# Shaping a minibinder for a bacterial DUF433 protein

A tryptophan, with its broad double ring, is the most distinctive residue at this site on a bacterial DUF433 domain-containing protein. It sits on a helix, with loops and other helices nearby. Our binder is a helical miniprotein of 75 residues. All structures and outcomes here are computer predictions, and real binding may differ.

Target sequence: MKGARTMQAVASWISKKADRCGGDACIRDTRIPVWVLVGYRRLGTTDHEILRAYPTLLAGDLEAAWDYLAKNPEEIATAIRENQEGADGFVE

Starting binder: PMSKEEGKKEFEEISEYAREFLDRPDLTIEELEKEVEEWREKLKEVGGEPLLAFRIIHFIYLLNNQIKKKKAENQ

Modelled complex:
């Protein structure tokens, strides 16, 4: 990616509000966290397939999510791992 | 193993159900906790279907976020 988009322009597309997605980075006013989108990508799902699965997403949302991942890789990897393990109530 | 078409259909059905459930007004903590348990059982049933499992994991994540939010409001 030739230079990241300015943080201010991309930041309006990513929110970390506790009352929205429990403090995880989420897309705009959706309930879709960046770690979910990255998880689908890691499983081999194409951008086109993701947009089909989540109709409230715009193509620019995925661009913002990938920029966020590039800048916060450990945060996203940790969120994926914890949520995969926590889904059956086992994390602890 | 589930066919490609069956997997896509179930993925879409789960996604639509999740959107409709979470859009209900006035969900209680009890209703949310019951839904979490039902979908944890469903997660065991989808076994080796990674995309379906991840879709269910996302839904459980959203349910738990609502539970946390509602419990915080009671403080």
């Amino acid at each position: 990616m030739k230079g990241a988009r300015t943080m201010q322009a991309v930041a309006s597309w990513i929110s970390k509000k506790a009352d929205r997605c429990g403090g995880d980075a989420c897309i705009r006013d959706t309930r879709i966290p960046v770690w979910v989108l990255v998880g689908y990508r890691r499983l081999g799902t194409t951008d086109h397939e993701i947009l089909r699965a989540y109709p409230t997403l715009l193509a620019g949302d995925l661009e913002a999510a990938w920029d966020y991942l590039a800048k916060n890789p450990e945060e996203i990897a940790t969120a994926i791992r914890e949520n995969q393990e926590g889904a059956d109530g086992f994390v602890e | 193993p589930m066919s490609k078409e069956e997997g896509k259909k179930e993925f879409e059905e789960i996604s639509e159900y999740a959107r409709e459930f979470l859009d209900r007004p006035d969900l209680t903590i009890e209703e949310l906790e019951k839904e979490v348990e039902e979908w944890r059982e469903k997660l065991k049933e989808v076994g080796g279907e990674p995309l379906l499992a991840f879709r269910i994991i996302h839904f459980i994540y959203l349910l738990n976020n609502q539970i946390k939010k509602k419990k915080a409001e009671n403080q």

Each design mutates the running best, initially the starting binder, and is compared with it.

## 1. What does valine do at position 61?

We change tyrosine 61 to valine in the binder's third helix. Tyr61 packs against target Asp24, Pro33, Trp35 and Asn83, and hydrogen-bonds to Asp24 and the Cys21 backbone.

Result: The design is predicted to bind much more weakly, with no reliable placement on the target. Valine probably lacks the reach, and its side chain cannot hydrogen-bond. Tyrosine stays.

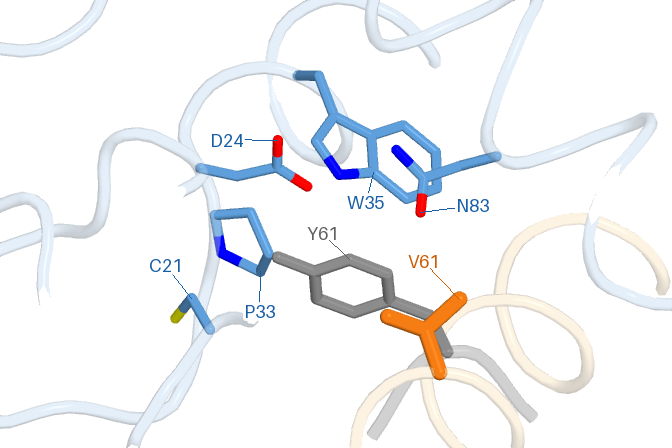
Tyrosine 61 to valine near target Cys21, Asp24 and Trp35, with the old side chain gray, the new one orange and target residues blue. The close-ups each come from a single predicted structure, whose polar contacts are dashed; some don't hold up in repeat predictions, and the text doesn't count them.

## 2. What if position 8 reverses its charge?

The mutation is lysine 8 to glutamate, in the first helix. Lys8 lies near the target's Arg52, which is also positive.

Result: Predicted binding is tighter, making this the running best. Glu8 has no lasting target contact here, so relief of repulsion is the likely reason. Elsewhere, binder Arg40 gains a hydrogen bond to the target's Gly86 backbone.

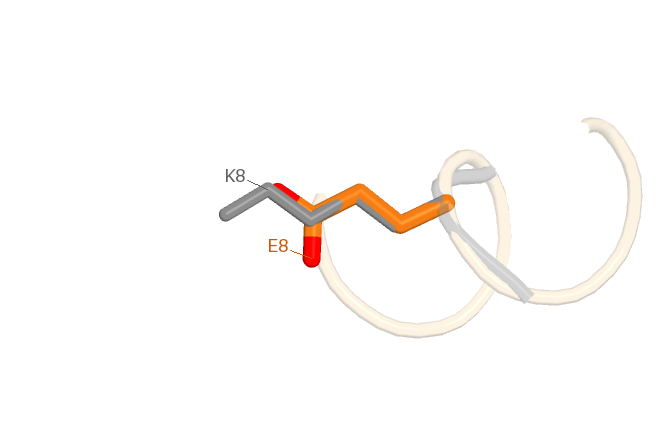
Lysine 8 to glutamate, with no target residue close enough to draw.

## 3. How does tryptophan compare at position 61?

Next comes tyrosine 61 to tryptophan, replacing the ring that lies against target Pro33 and Trp35 and bonds to Cys21 and Asp24.

Result: This design is predicted to bind more tightly and becomes the running best. Trp61 packs against target Cys21, Asp24, Cys26, Arg31, Pro33 and Trp35, and its ring NH preserves a hydrogen bond to Asp24. Wider coverage apparently outweighs losing the Cys21 bond and Asn83 contact.

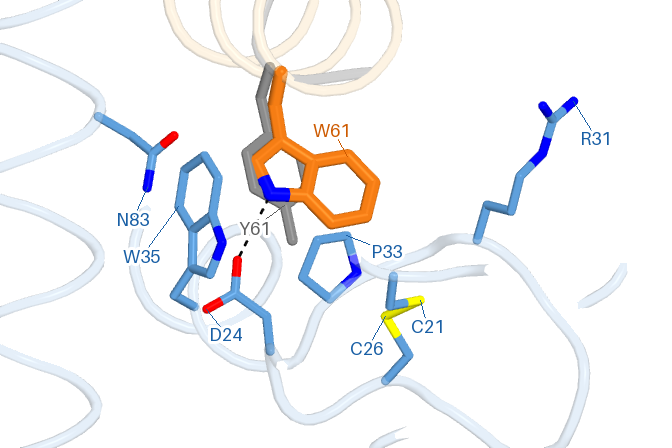
Tyrosine 61 to tryptophan among target Cys21, Asp24, Cys26, Arg31, Pro33 and Trp35.

## 4. What happens with polar groups at 11 and 54?

We combine phenylalanine 11 to lysine with phenylalanine 54 to tyrosine. In the first helix, Phe11 touches target Ala53 and Tyr54. In the third, Phe54 touches target Trp35, Gly39, Tyr40, Leu43 and Gln84.

Result: The pair is predicted to bind far more weakly and is dropped. Lys11 holds no steady contact, while the new tyrosine retains most of its neighbors. That suggests lost hydrophobic packing at 11, though neither mutation is isolated.

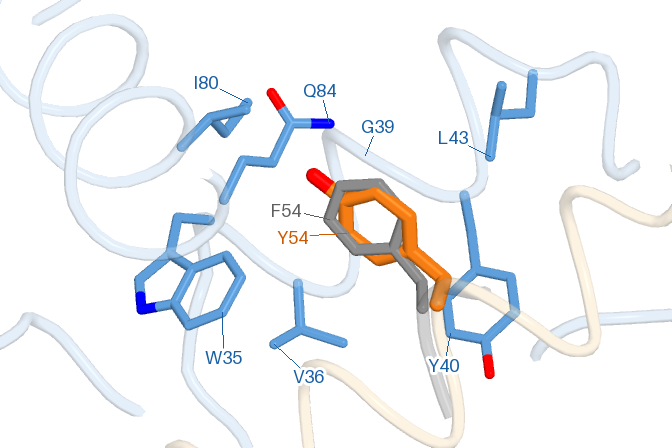
Phenylalanine 54 to tyrosine beside target Trp35, Val36, Tyr40 and Leu43.

## 5. What do lysine at 40 and phenylalanine at 51 do?

This design pairs arginine 40 to lysine with leucine 51 to phenylalanine. Arg40, in the second helix, bonds to the target's Gly86 backbone and touches Ala87. Leu51, in the third, rests on target Tyr40.

Result: Tighter binding is predicted, and both mutations join the running best. Lys40 keeps arginine's contacts, while Phe51 packs on target Tyr40 and adds a hydrogen bond to it through the binder's backbone. Binder Ile57 gains target Gln84, and Trp61 loses target Arg31. Aromatic packing may help, but the credit cannot be divided.

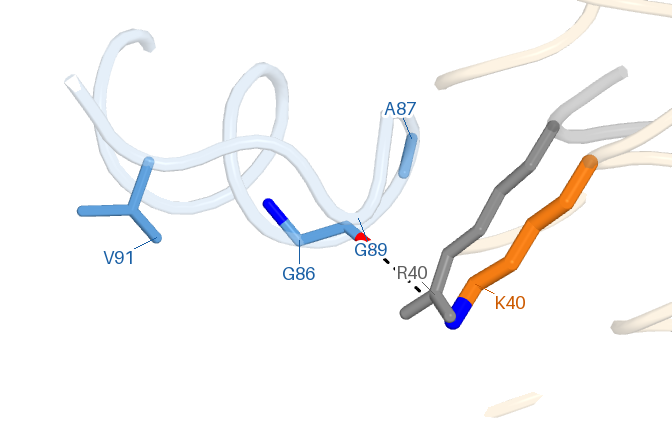
Arginine 40 to lysine near target Gly86 and Ala87.

## 6. How does alanine fare at position 54?

We change phenylalanine 54 to alanine, removing a ring that touches target Trp35, Val36, Gly39, Tyr40 and Gln84.

Result: Predicted binding is about the same, so phenylalanine stays. Ala54 touches only target Tyr40. Trp61 regains target Arg31, while Lys40 loses its target contacts. Despite its many neighbors, the ring seems to offer little net benefit.

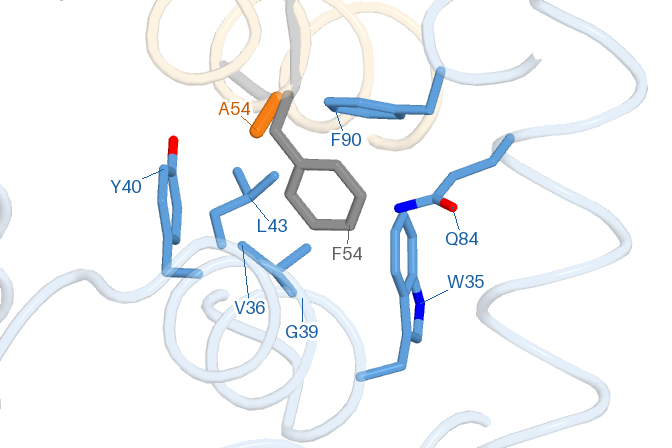
Phenylalanine 54 to alanine near target Trp35, Val36 and Tyr40.

## 7. Does side-chain length matter at position 23?

The mutation is aspartate 23 to glutamate, in the first helix. Asp23 forms a salt bridge with target Arg31 in the starting design but has no stable contact in the running best.

Result: The prediction is essentially unchanged, and aspartate stays. Glu23 also finds no steady partner, so its extra reach appears unused.

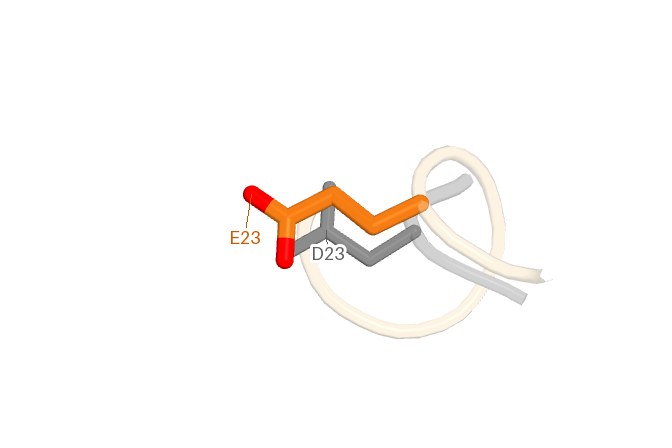
Aspartate 23 to glutamate, with no target residue within drawing range.

## 8. What does leucine do at 11 and 60?

We make phenylalanine 11 to leucine and isoleucine 60 to leucine. Phe11 packs on target Tyr40, Ala53 and Tyr54, while Ile60, in the third helix, grazes target Ala87.

Result: Much weaker binding is predicted, and neither is kept. Leu11 only brushes target Tyr40 and Ala53, Leu60 remains marginal, and Lys40 loses its target contacts. Suspicion again falls on removing the ring at 11, without proof.

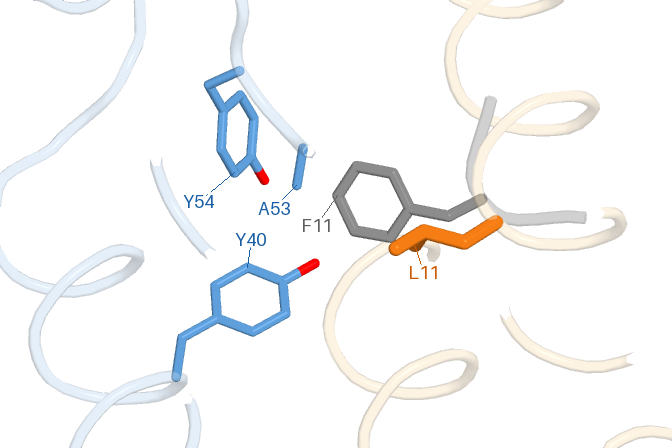
Phenylalanine 11 to leucine beside target Tyr40, Ala53 and Tyr54.

## 9. What follows from changing 4, 57 and 58?

The mutations are lysine 4 to arginine, isoleucine 57 to tryptophan and histidine 58 to aspartate. First-helix Lys4 forms a salt bridge with target Glu49. In the third helix, Ile57 touches target Trp35, Asn83 and Gln84. His58 packs on target Ile32, Pro33, Val36 and Tyr54, hydrogen-bonding to Tyr54 and the Arg31 backbone.

Result: The design is predicted to bind far more weakly, has no dependable pose and is discarded. Aspartate may bury a charge among hydrophobic neighbors, or tryptophan may crowd the site. The causes cannot be separated.

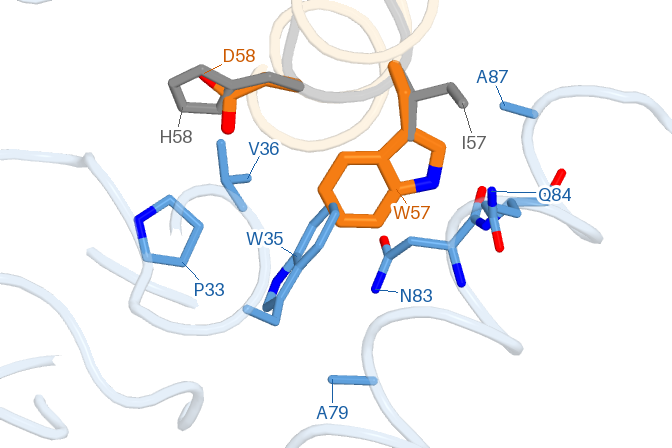
Isoleucine 57 to tryptophan and histidine 58 to aspartate, laid onto the earlier pose near target Pro33, Trp35 and Asn83.

## 10. How does serine behave at position 43?

We change leucine 43 to serine in the binder's second helix, where the leucine packs on target Ala87.

Result: Predicted binding holds roughly level, and leucine stays. Ser43 scarcely reaches the target's alanine, suggesting that this hydrophobic contact contributes little.

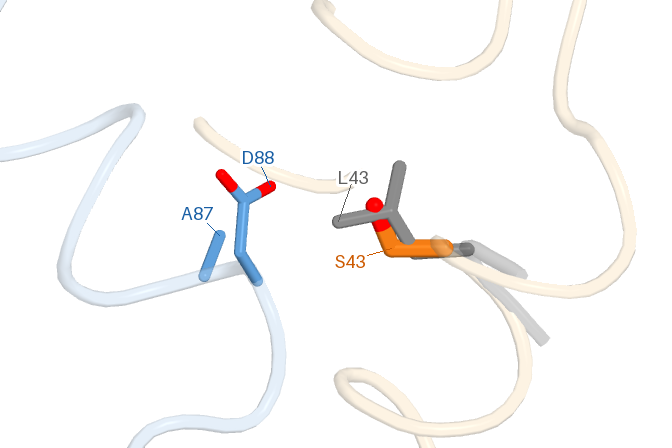
Leucine 43 to serine near target Ala87 and Asp88.

## 11. What do three aliphatic replacements do together?

We combine glycine 7 to alanine, phenylalanine 54 to alanine and leucine 62 to isoleucine. First-helix Gly7 has no steady target contact, Phe54 lies against the target helix carrying Trp35 and Tyr40, and third-helix Leu62 touches target Arg31.

Result: The trio is predicted to bind more tightly and becomes the running best. Ala54 touches target Tyr40 and Phe90, and both Ile62 and Trp61 touch target Arg31. Lys40 loses target Ala87, and Ile57 loses target Gln84. Ala7 makes no lasting contact but may stabilize its helix. Since Ala54 alone was neutral, the gain probably needs at least one of its companions.

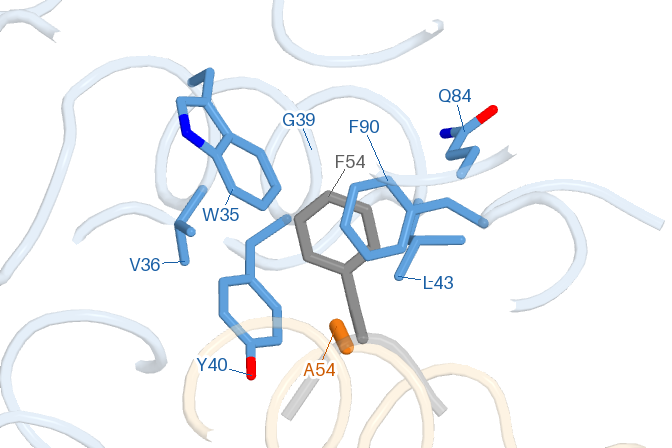
Phenylalanine 54 to alanine near target Trp35, Tyr40 and Phe90.

## 12. How does arginine fare at position 54?

The mutation is alanine 54 to arginine, replacing the methyl group next to target Tyr40 and Phe90.

Result: Predicted binding is much weaker, so alanine stays. The binder adopts a different pose, with Arg54 against target Trp35. Since both phenylalanine and alanine are tolerated, charge in a hydrophobic setting is a likelier problem than size alone.

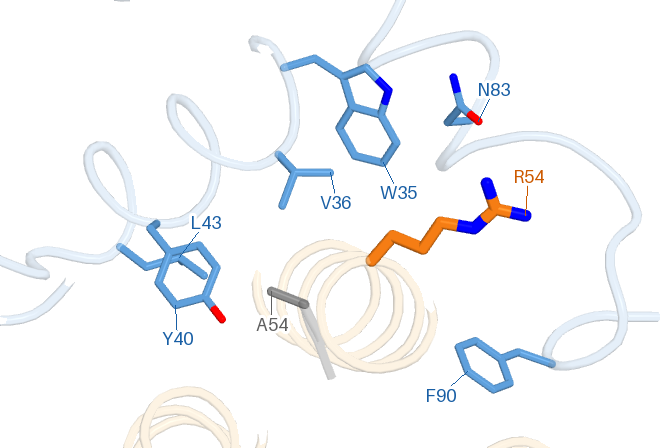
Alanine 54 to arginine among target Trp35, Tyr40 and Phe90.

## 13. What does histidine do at position 61?

We change tryptophan 61 to histidine. Trp61 spans target Cys21, Asp24, Cys26, Arg31, Pro33 and Trp35, and hydrogen-bonds to Asp24.

Result: This design is predicted to bind far more weakly and is set aside. His61 bonds to target Asp24 and Asn83 but packs only on Trp35. Binder Asn65 gains a bond to the target's Cys21 backbone, while Lys69 loses target Asp19. Extra hydrogen bonds apparently cannot replace broad packing.

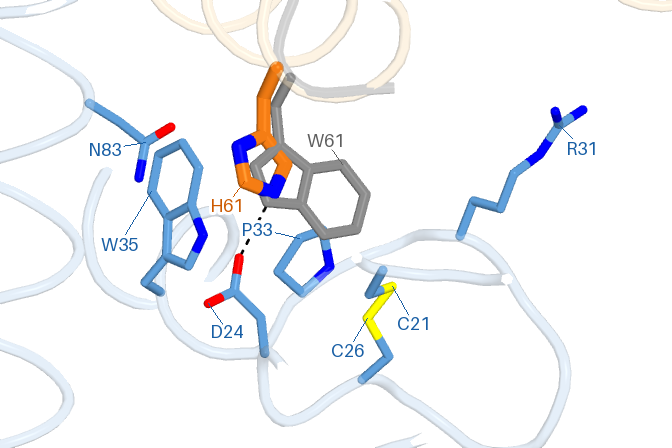
Tryptophan 61 to histidine near target Asp24, Trp35 and Asn83.

## 14. What follows from changing 11, 58 and 62?

We make phenylalanine 11 to tyrosine, histidine 58 to glutamate and isoleucine 62 to valine. Phe11 and His58 both touch target Tyr54, while His58 also bonds to the backbone of target Arg31, the residue Ile62 rests on.

Result: Binding is predicted to weaken sharply, with no convincing pose, and all three are dropped. As in design 9, an acid replaces the histidine's ring and hydrogen bonds. That is a plausible shared cause, though never tested alone.

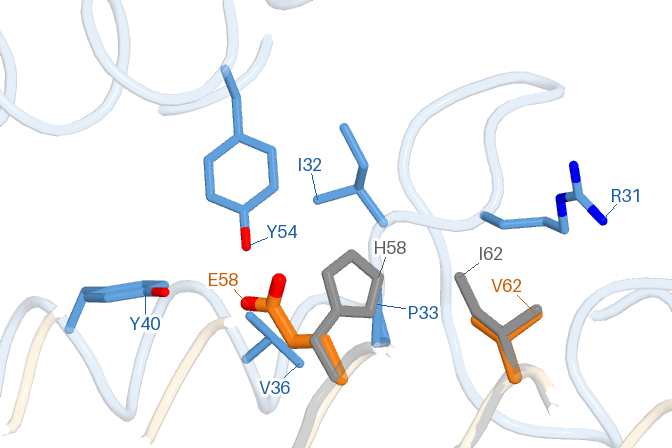
Histidine 58 to glutamate and isoleucine 62 to valine, laid onto the earlier pose near target Arg31, Pro33 and Tyr54.

## 15. Does charge matter at position 40?

The binder mutation is lysine 40 to glutamine. By now, Lys40 only grazes target Gly86.

Result: Little changes in predicted binding, and lysine stays. Gln40 makes no persistent contact, so the positive charge seems dispensable here.

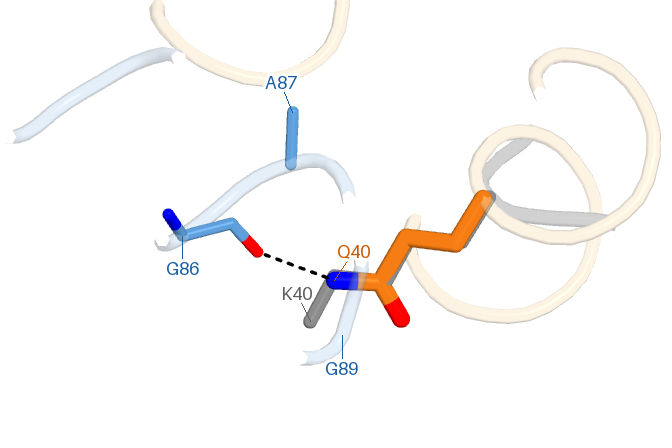
Lysine 40 to glutamine near target Gly86 and Ala87.

## 16. What follows from changing 51, 54 and 62?

We combine phenylalanine 51 to methionine, alanine 54 to lysine and isoleucine 62 to valine. Phe51 touches target Tyr40, Ala54 touches Tyr40 and Phe90, and Ile62 touches Arg31.

Result: The combination is predicted to bind much more weakly and is discarded. The pose changes: Met51 has no steady contact, Lys54 meets target Pro33, Trp35 and Val36, and Val62 brushes target Phe90. This echoes arginine at 54, although the other mutations may contribute.

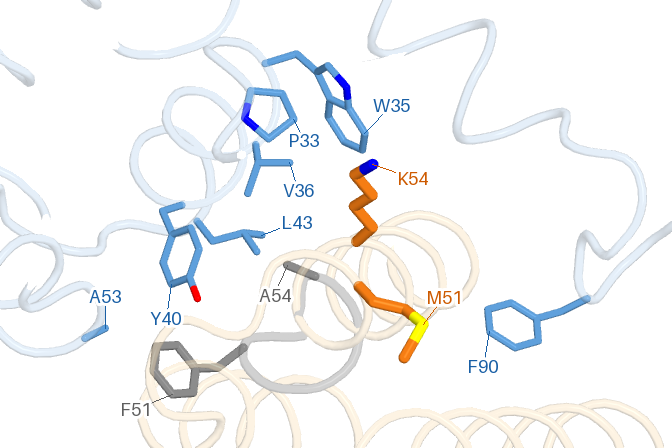
Alanine 54 to lysine and phenylalanine 51 to methionine near target Trp35, Val36 and Tyr40.

## 17. What do larger residues do at 40 and 57?

We pair lysine 40 to arginine with isoleucine 57 to phenylalanine. Lys40 skims target Gly86, while Ile57 packs on target Trp35, Asn83, Ala87 and Phe90.

Result: Predicted binding is comparable, and the running best stands. Arg40 has no stable partner, Phe57 packs on target Asn83 and Gln84, and binder Leu43 loses target Ala87. Position 57 seems to allow more than one hydrophobic shape.

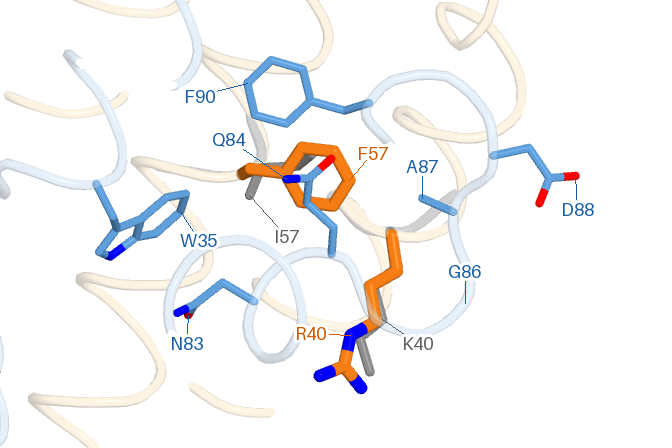
Isoleucine 57 to phenylalanine and lysine 40 to arginine near target Asn83, Gln84 and Gly86.

## 18. How does valine at 61 fare in this background?

We change tryptophan 61 to valine, replacing the ring that links the target's Asp24 loop with Pro33 and Trp35.

Result: Far weaker binding is predicted, with no trustworthy pose, so tryptophan stays. The accumulated mutations apparently cannot compensate for losing a large ring here.

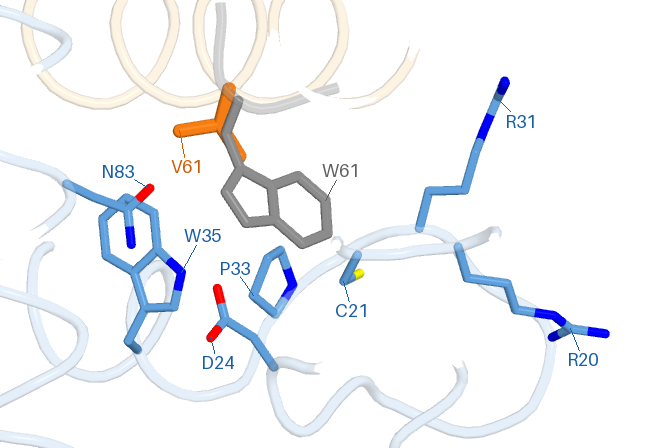
Tryptophan 61 to valine near target Asp24, Pro33 and Trp35.

## What this target wants

Design 11 is the overall best, carrying Ala7, Glu8, Lys40, Phe51, Ala54, Trp61 and Ile62. It is predicted to bind much more tightly than the starting binder, with a confidently modelled interface.

Final binder: PMSKEEAEKEFEEISEYAREFLDRPDLTIEELEKEVEEWKEKLKEVGGEPFLAARIIHFIWILNNQIKKKKAENQ

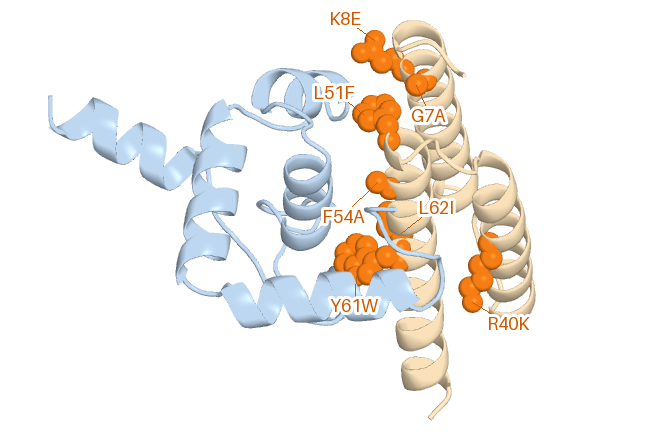
The final complex, with the target pale blue, the binder pale orange and side chains that differ from the start as orange spheres.

Above all, the predictions favor a large aromatic at binder position 61 that packs around target Pro33 and Trp35 and hydrogen-bonds to Asp24. Tryptophan leads tyrosine, while histidine and valine fall far short.

They also favor keeping His58, bonded to target Tyr54 and the Arg31 backbone, and Phe11, against target Tyr40, Ala53 and Tyr54, though both lessons come from combined mutations. Hydrophobic residues at 51, 54, 57 and 62 complete the face, and alanine suffices at 54. In the final model, Glu8 pairs with target Arg52 and Lys4 with target Glu49.

Binder positions 23, 40 and 43 tolerate the changes tried. The predictions argue against a small side chain at 61, positive charge at 8 or 54 and, less certainly, an acid at 58.